The target is a bacterial protein annotated as phosphoglycerate kinase, possibly a single domain of it. The site addressed here combines exposed loops with neighbouring helices, and the binder is an antibody Fv.

Target sequence: MTTAPHPLMILVAGPYRSGTGDDPALLEANVRAMNETALVLFRAGHLPVTGEALALPLLETAGSGRPGDPLFEEIFHPVAERLLTRCDAVLRIGGPSAGADLMVAQARAQGKDVYTGLADVPAARPTAADASAPQPGRQ

Starting antibody: VH: EVQLVESGAEVKKPGSSVKVSCKASGYTHKYYAIHWVRQAPGQGLEWMGGIFLFNGTAYYAQKFQGRVTITADESTSTAYMELSSLRSEDTAVYYCARLTIDGDDYLDVWGQGTTVTVSS VL: QSALTQPASVSGSLGQSVTISCTGTSSDVGLLEFVSWYQQHPGKAPNLMIYEDVRQPGVSNRFSGSKSGNTASLTISGLQAEDEADYYCSSFDSGLTVVFGGGTKLTVL

In silico complex, binder last:
């Protein structure tokens, strides 16, 4: 019970379009919040992922013109669904989002761990490389 | 352009069950939920629960847990709400409403409502 | 379980303005973060009017939404007879749960 887990693949699930009215600056802020959380998980020894990090480049390549167009609907949610099946856990962040809560519901149905706060996620065991690496600069 | 059409009015006896349907027509992308909201005569709106059509995942208001069952048939774009052990206070208009999961969180399209009358 | 409190009724004269309030009554985080307003005429389904401060298509610019602190407000200017209806605020409570205010009956005098 005090043993830290091995590294996990953790899906960070939070709002993307919810609360934004599709304002590009608000969409970017939501992506940044998920990426900032992912960076903390990475530094704790885990492999973080977001559906947005995989889906948004695919949408751009497919020529999606705006959120919610037919290409968006074809790609965005299926990417997140497929990604979840490979993850060990979900970390739910941010305010209201039906899409993020769908990911949580699916994760629970698949028997995966669900965390609701960064503090609830245990650090993974350091690798030999981490144990010998210089510490990051003071920020 | 999405429309929600509900089944017709029902008159039921106490202790029985009712099943209301809600069919979506128009653009029917599978990534949405149907929510159920009822309104007793002269009363406000009361949320009962919802379901994601594409995978059948249902969720319920605590007040109705154990009495309501929400199901969906994705192939026909239809959701169902079944309320069991009916009492006179279940007399209400039952609305379905759509929540899309890839936009802002609100109920943007509503069915016309199904009147359920429970009387002995 | 309504964590959103609205006045039971408000009234205003033709051509005047009224404001309908919606106040969070619990310590739930984010309860008023994304507030919606619905209009309901007698015998009709509710109709989404405003999400936050954004009017839905077809909604007159006489309707506006605002929020300050723990209170959201719907303001209707230039009152017309057809504005007489019930008005509900709504928000999501912790994910998928929908919360409605108790509703406000607007009477146009």
């Amino acid at each position: 019970m005090t043993t830290a887990p091995h590294p996990l693949m953790i899906l960070v699930a939070g709002p993307y379009r919810s609360g934004t009215g599709d304002d590009p600056a608000l969409l970017e802020a939501n992506v940044r919040a998920m990426n900032e959380t992912a960076l903390v998980l990475f530094r704790a020894g885990h492999l973080p992922v977001t559906g947005e990090a995989l889906a948004l480049p695919l949408l751009e390549t497919a020529g999606s013109g705006r959120p919610g167009d037919p290409l968006f609907e074809e790609i965005f949610h299926p990417v997140a669904e497929r990604l979840l099946t490979r993850c060990d856990a979900v970390l739910r962040i941010g305010g209201p989002s039906a899409g993020a809560d769908l990911m949580v519901a699916q994760a629970r149905a698949q028997g995966k761990d669900v965390y609701t706060g960064l503090a609830d996620v245990p650090a993974a065991r350091p690798t030999a490389a981490d144990a010998s690496a210089p510490q990051p600069g003071r920020q | 352009e999405v429309q929600l059409v509900e089944s017709g009015a029902e008159v039921k006896k106490p202790g029985s069950s009712v099943k209301v349907s809600c069919k979506a027509s128009g653009y029917t992308h599978k990534y949405y939920a149907i929510h159920w909201v009822r309104q007793a005569p002269g009363q406000g709106l009361e949320w009962m629960g919802g379901i994601f059509l594409f995978n059948g995942t249902a969720y319920y208001a605590q007040k109705f847990q154990g009495r309501v069952t929400i199901t969906a048939d994705e192939s026909t774009s239809t959701a169902y709400m079944e309320l069991s052990s009916l009492r006179s206070e279940d007399t209400a208009v039952y609305y379905c409403a759509r929540l899309t999961i890839d936009g802002d969180d609100y109920l943007d399209v509503w069915g016309q409502g199904t009147t359920v009358t429970v009387s002995s | 379980q309504s964590a959103l409190t609205q006045p039971a009724s408000v009234s205003g004269s033709l051509g005047q303005s009224v404001t309908i309030s919606c106040t969070g009554t619990s310590s739930d985080v984010g309860l008023l973060e994304f507030v919606s307003w619905y209009q309901q005429h007698p015998g009709k389904a509710p109709n989404l009017m405003i999400y936050e401060d954004v009017r839905q298509p077809g909604v007159s610019n006489r309707f506006s939404g605002s929020k300050s602190g723990n209170t959201a407000s719907l303001t209707i200017s230039g009152l017309q007879a057809e504005d007489e209806a019930d008005y509900y605020c709504s928000s999501f409570d912790s994910g998928l749960t929908v919360v409605f205010g108790g509703g406000t009956k607007l009477t146009v005098l």

All structures and all effects on binding described here come from computation, not from measurement. Numbering runs sequentially along each chain rather than following an antibody scheme. Antibody residues are marked VH or VL, and unmarked residues belong to the target.

In the starting model, CDR-H3 reaches the target's R17–G21 loop and the helical residues H77 and A98. CDR-H1 lies by E73 and P78, CDR-H2 by E81 and L102, and VL by G19, P96 and D101. Each variant is made from, and compared with, the best design so far, called the parent.

## Variant 1: VH D102T

VH D102T, in CDR-H3, is predicted to diminish binding sharply. The aspartate forms a salt bridge with R17, hydrogen-bonds to it through its own backbone and rests against H77. With threonine, the complex cannot be modelled reliably. Pairing with R17 probably matters more than any repulsion the aspartate feels from nearby E73, and the parent is kept.

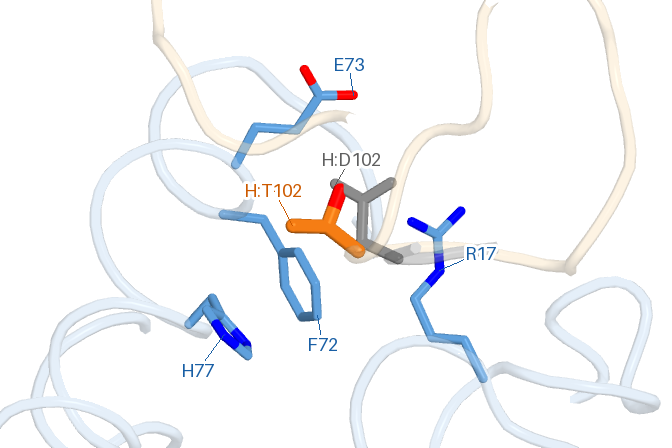
VH D102T near R17, F72, E73 and H77, with the old side chain in gray, the new one in orange and target residues in blue. Throughout, dashed lines are the polar contacts of just the one model drawn; the discussion ignores those that don't recur across predictions.

## Variant 2: VH G103L

The neighbouring change, VH G103L, underperforms badly in silico and is dropped. Glycine only grazes R17 and S18, yet leucine leaves the antibody without a dependable placement. A residue can matter despite making little contact: glycine may suit a tight space, or allow a backbone shape that other residues resist.

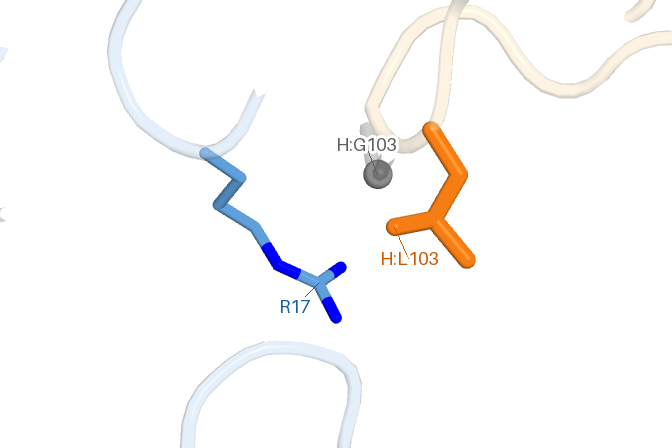
VH G103L beside target R17.

## Variant 3: VH I101M

With VH I101M, also in CDR-H3, the antibody is expected to be a weaker binder. Isoleucine sits against H77 and A98, whereas the methionine model is too uncertain to assign contacts. The compact, branched side chain may fit better than a longer, flexible one, and it stays.

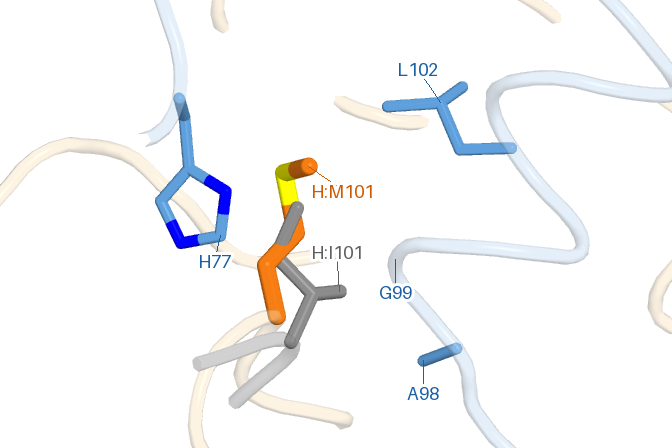
VH I101M among target H77, A98, G99 and L102.

## Variant 4: VH Y31R

VH Y31R, in CDR-H1, is predicted to boost binding greatly. Tyrosine lies against H77 and P78. Arginine preserves that packing and adds salt bridges to E73 and E81, so the likely advantage is a positive charge long enough to reach these acidic residues.

Elsewhere, the VH K30 backbone gains a hydrogen bond to E73, VH I101 meets G99, and VH D105 meets S97. This variant becomes the parent.

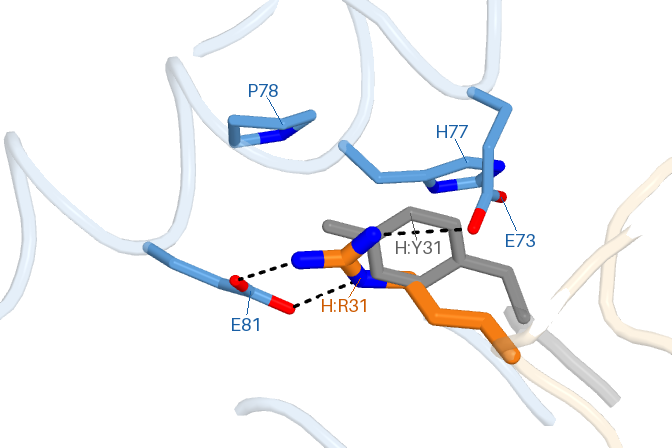
VH Y31R with target E73, H77, P78 and E81.

## Variant 5: VH I101Y

A much weaker binder is expected from VH I101Y. Isoleucine contacts H77, A98 and G99; tyrosine trades A98 for L102 and forms a hydrogen bond with G99, backbone to backbone.

Its neighbours VH D102 and VH G103 gain polar contacts, but VH D104 loses its hydrogen bond to the T20 backbone and VH D105 loses its bond to S18. The ring seems to fit only by rearranging CDR-H3, and isoleucine is retained.

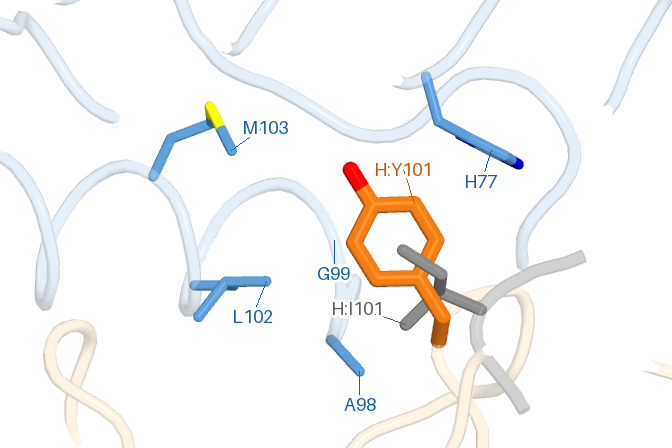
VH I101Y among target H77, A98, G99, L102 and M103.

## Variant 6: VH D105L

VH D105L underperforms the parent in silico and is not kept. This CDR-H3 aspartate hydrogen-bonds to S18 and the A98 backbone while resting on S97 and A98. Leucine's side chain cannot make those bonds and settles against P96.

VH D102 gains a salt bridge to R17 and VL S94 a hydrogen bond to D101, but VH L99 and VH I101 come away from A98. The aspartate probably helps seat CDR-H3 between the target's loops.

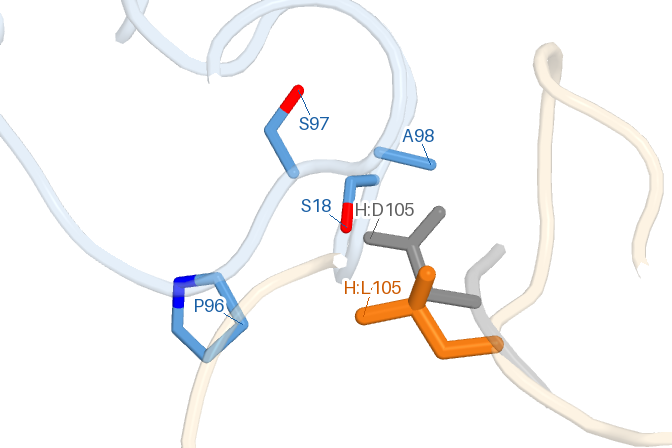
VH D105L near target S18, P96, S97 and A98.

## Variant 7: VH G103W

Introducing VH G103W is predicted to diminish binding severely. Glycine's light touch on R17 and S18 gives way to a complex with no trustworthy arrangement. As with leucine, a bulky hydrophobic group appears hard to accommodate beside this polar loop, so glycine remains.

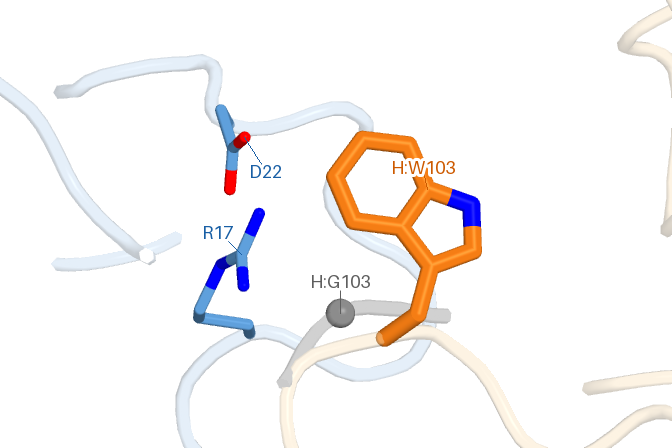
VH G103W beside target R17 and D22.

## Variant 8: VH H29R

The CDR-H1 change VH H29R outperforms the parent in silico. Histidine scarcely reaches E73, while arginine lies against it and hydrogen-bonds to the G68 backbone. No salt bridge appears at this position, so reach and hydrogen bonding may explain the gain. Although VL Y51 loses its packing against G19, the change is carried forward alongside VH Y31R.

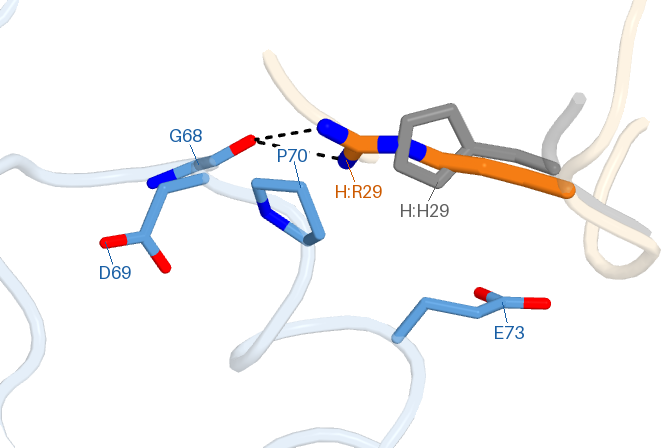
VH H29R with target G68, D69, P70 and E73.

## Variant 9: VH R31M

VH R31M is expected to give a far weaker binder. Arginine bridges to E73 and E81 and covers H77 and P78; with methionine, no reliable binding geometry emerges. Methionine is long and flexible but uncharged, which suggests that length alone is insufficient here. The parent stands.

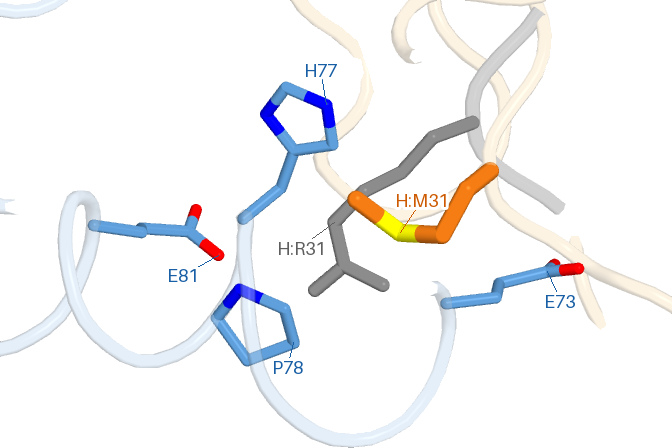
VH R31M near target E73, H77, P78 and E81.

## Variant 10: VH I101W

In silico, VH I101W underperforms by a wide margin and is set aside. Like tyrosine, tryptophan keeps H77 and G99 but exchanges A98 for L102. VH D102 and VH G103 again gain polar contacts, while VH R31 loses its salt bridge to E73 and VH R29 comes close to the similarly charged R17. Both aromatic variants suggest that extra bulk here disturbs the surrounding interface.

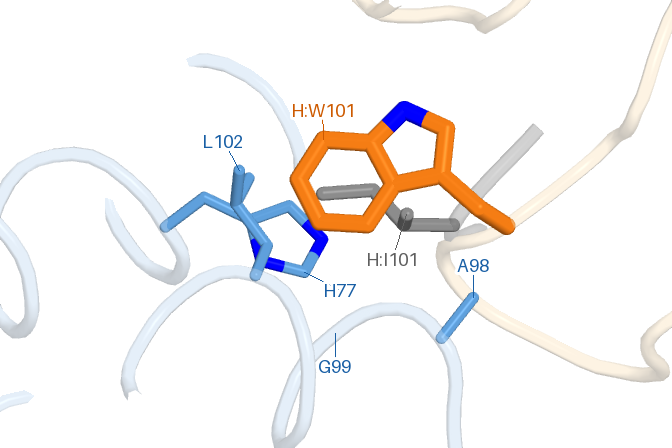
VH I101W among target H77, A98, G99 and L102.

## Variant 11: VH R31G

VH R31G is predicted to diminish binding greatly. Arginine's salt bridges and its packing against H77 and P78 disappear, leaving only a faint contact with E73. Hydrogen bonds from VH K30 to E73 and from VH D105 to S18 also go.

VH R29 now pairs with E73 and VH N55 hydrogen-bonds to E81, but these apparently cannot substitute. Arginine stays at VH position 31.

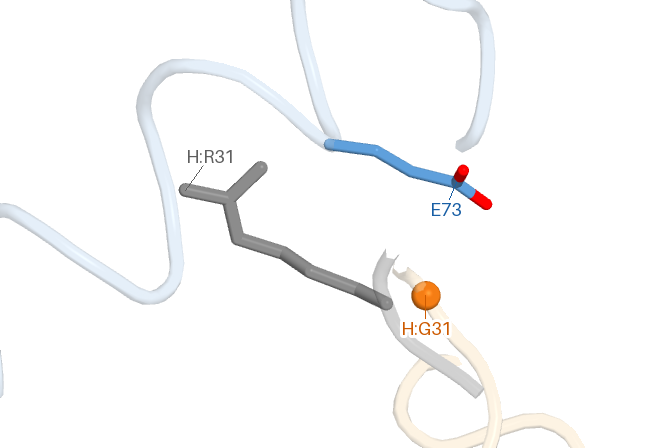
VH R31G beside target E73, with the old binder superimposed on the new pose.

## Variant 12: VH L99M and VH G103K

Together, the CDR-H3 changes VH L99M and VH G103K underperform in silico. Methionine only brushes A98, where leucine packs against it. Unlike glycine, lysine reaches D22 for a salt bridge, and its backbone bonds to S18, but it also presses a positive charge against R17. VH I101 loses contact with H77 and G99.

Repulsion and looser packing could both contribute, and the paired changes do not allow them to be separated. Neither change is kept.

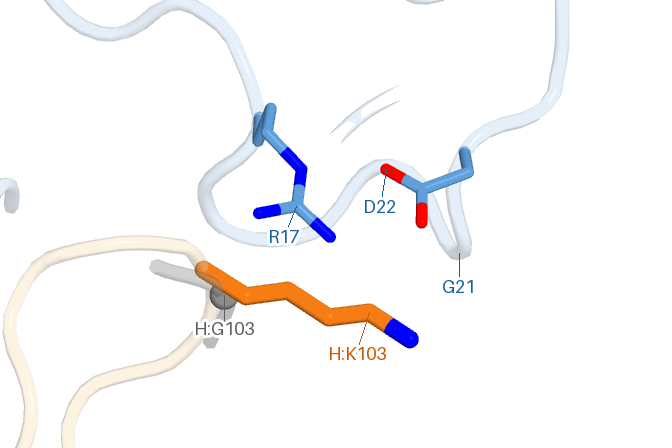
VH G103K with target R17, G21 and D22.

## Variant 13: VH N55Q and VL D93G

Combining VH N55Q in CDR-H2 with VL D93G in CDR-L3 is predicted to boost binding. Asparagine just skims L102 and Q106, whereas the longer glutamine packs against L102, A105 and Q106. In VL, the aspartate's marginal contact with D101 becomes a marginal glycine contact with P96.

VH F52 gains packing against D101 and A105. VH R31 gains a hydrogen bond to H77 but gives up P78 and its salt bridge to E73, and VH I101 leaves H77. Fuller coverage of the helix may help, as may removing a negative charge near D101, but neither change is tested alone. Both enter the parent.

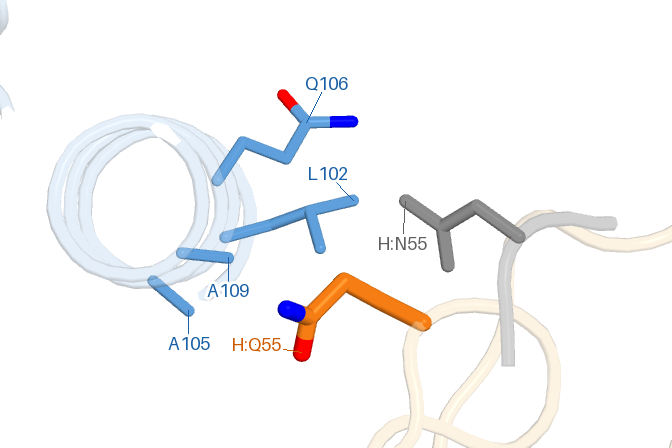
VH N55Q near target L102, A105, Q106 and A109.

## Variant 14: VH T57N and VL Y51R

Pairing VH T57N in CDR-H2 with the framework change VL Y51R is expected to make a much weaker binder. Asparagine rests on A105 just as threonine does. Tyrosine lightly touches G19, while arginine finds no lasting target contact.

VH D104 also loses its hydrogen bonds to the backbone of G19, T20 and G21. That loss plausibly explains the outcome, though it cannot be assigned to either change. Both are discarded.

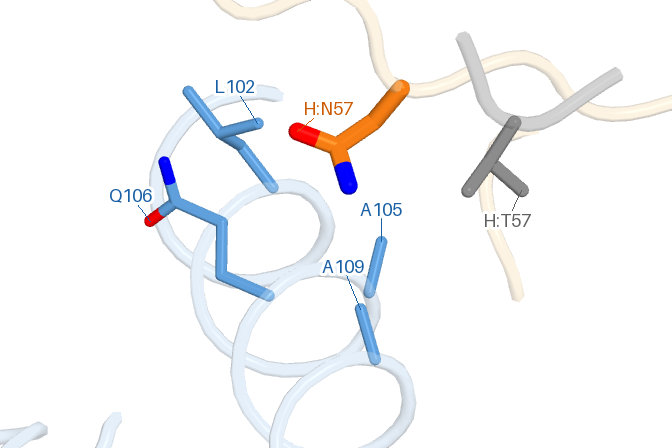
VH T57N near target L102, A105, Q106 and A109.

## Variant 15: VL Y51E

VL Y51E underperforms in silico, leaving the parent unchanged. Glutamate lacks even tyrosine's slight contact with G19. VL F34 gains packing against S18, but VH D104 loses its bonds to the T20 and G21 backbone. Since variants carrying either charge here disturb VH D104, tyrosine may act indirectly by supporting CDR-H3.

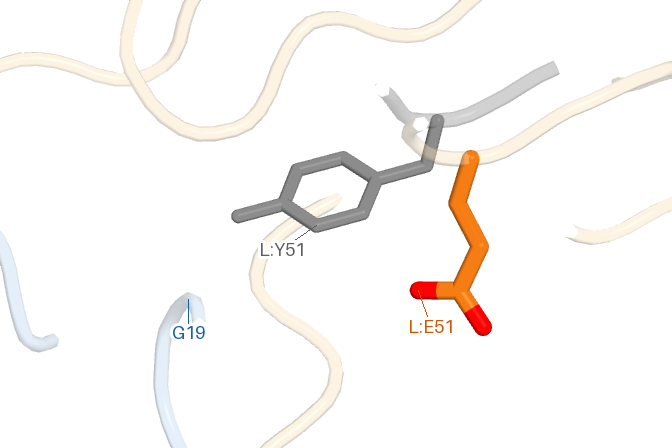
VL Y51E beside target G19.

## The resulting design

The best design is variant 13, which carries VH H29R, VH Y31R, VH N55Q and VL D93G. It is expected to be a far stronger binder than the starting antibody, and its interface is modelled with confidence.

Final antibody: VH: EVQLVESGAEVKKPGSSVKVSCKASGYTRKRYAIHWVRQAPGQGLEWMGGIFLFQGTAYYAQKFQGRVTITADESTSTAYMELSSLRSEDTAVYYCARLTIDGDDYLDVWGQGTTVTVSS VL: QSALTQPASVSGSLGQSVTISCTGTSSDVGLLEFVSWYQQHPGKAPNLMIYEDVRQPGVSNRFSGSKSGNTASLTISGLQAEDEADYYCSSFGSGLTVVFGGGTKLTVL

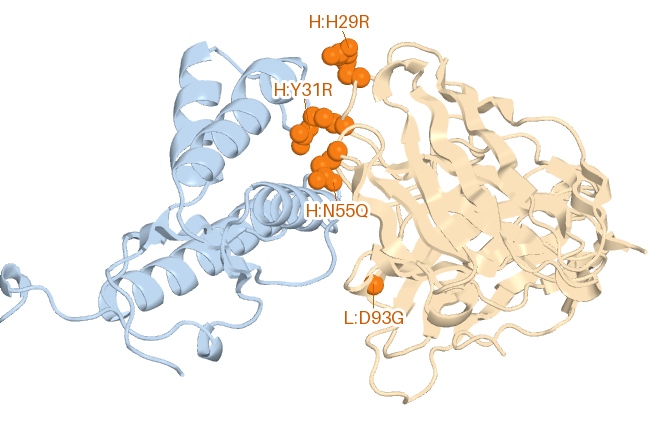
The whole final complex, with the target in pale blue, the binder in pale orange and side chains that differ from the start as orange spheres.

## What this target wants

The predictions favor a compact, largely polar CDR-H3 against the R17–G21 loop. In the final model, VH D102 hydrogen-bonds to R17 and H77, VH D104 holds the G19–G21 backbone, and VH D105 links S18 with A98. Among the residues tried, glycine does best at VH position 103 and isoleucine at VH position 101.

In CDR-H1, they favor long, positive side chains. VH R31 gives the largest predicted gain, and its contacts with H77 and E81 persist in the final model even without the E73 salt bridge. VH R29 adds a smaller benefit.

Around these, the favored design covers the D101–Q106 stretch of helix with uncharged VH F52, VH Q55 and VH T57, and the P96–A98 region with hydrophobic VL F34, VL F92 and VL L96. Most of this packing is inferred from the model rather than tested, and VH Q55 is supported only together with VL G93.

The predictions argue against bulk at VH positions 101 and 103, giving up the aspartates at VH positions 102 and 105, removing the charge of VH R31, and placing a charge at VL position 51. They also suggest that a new local contact is a poor trade when it loosens the hydrogen bonds between CDR-H3 and the target loop.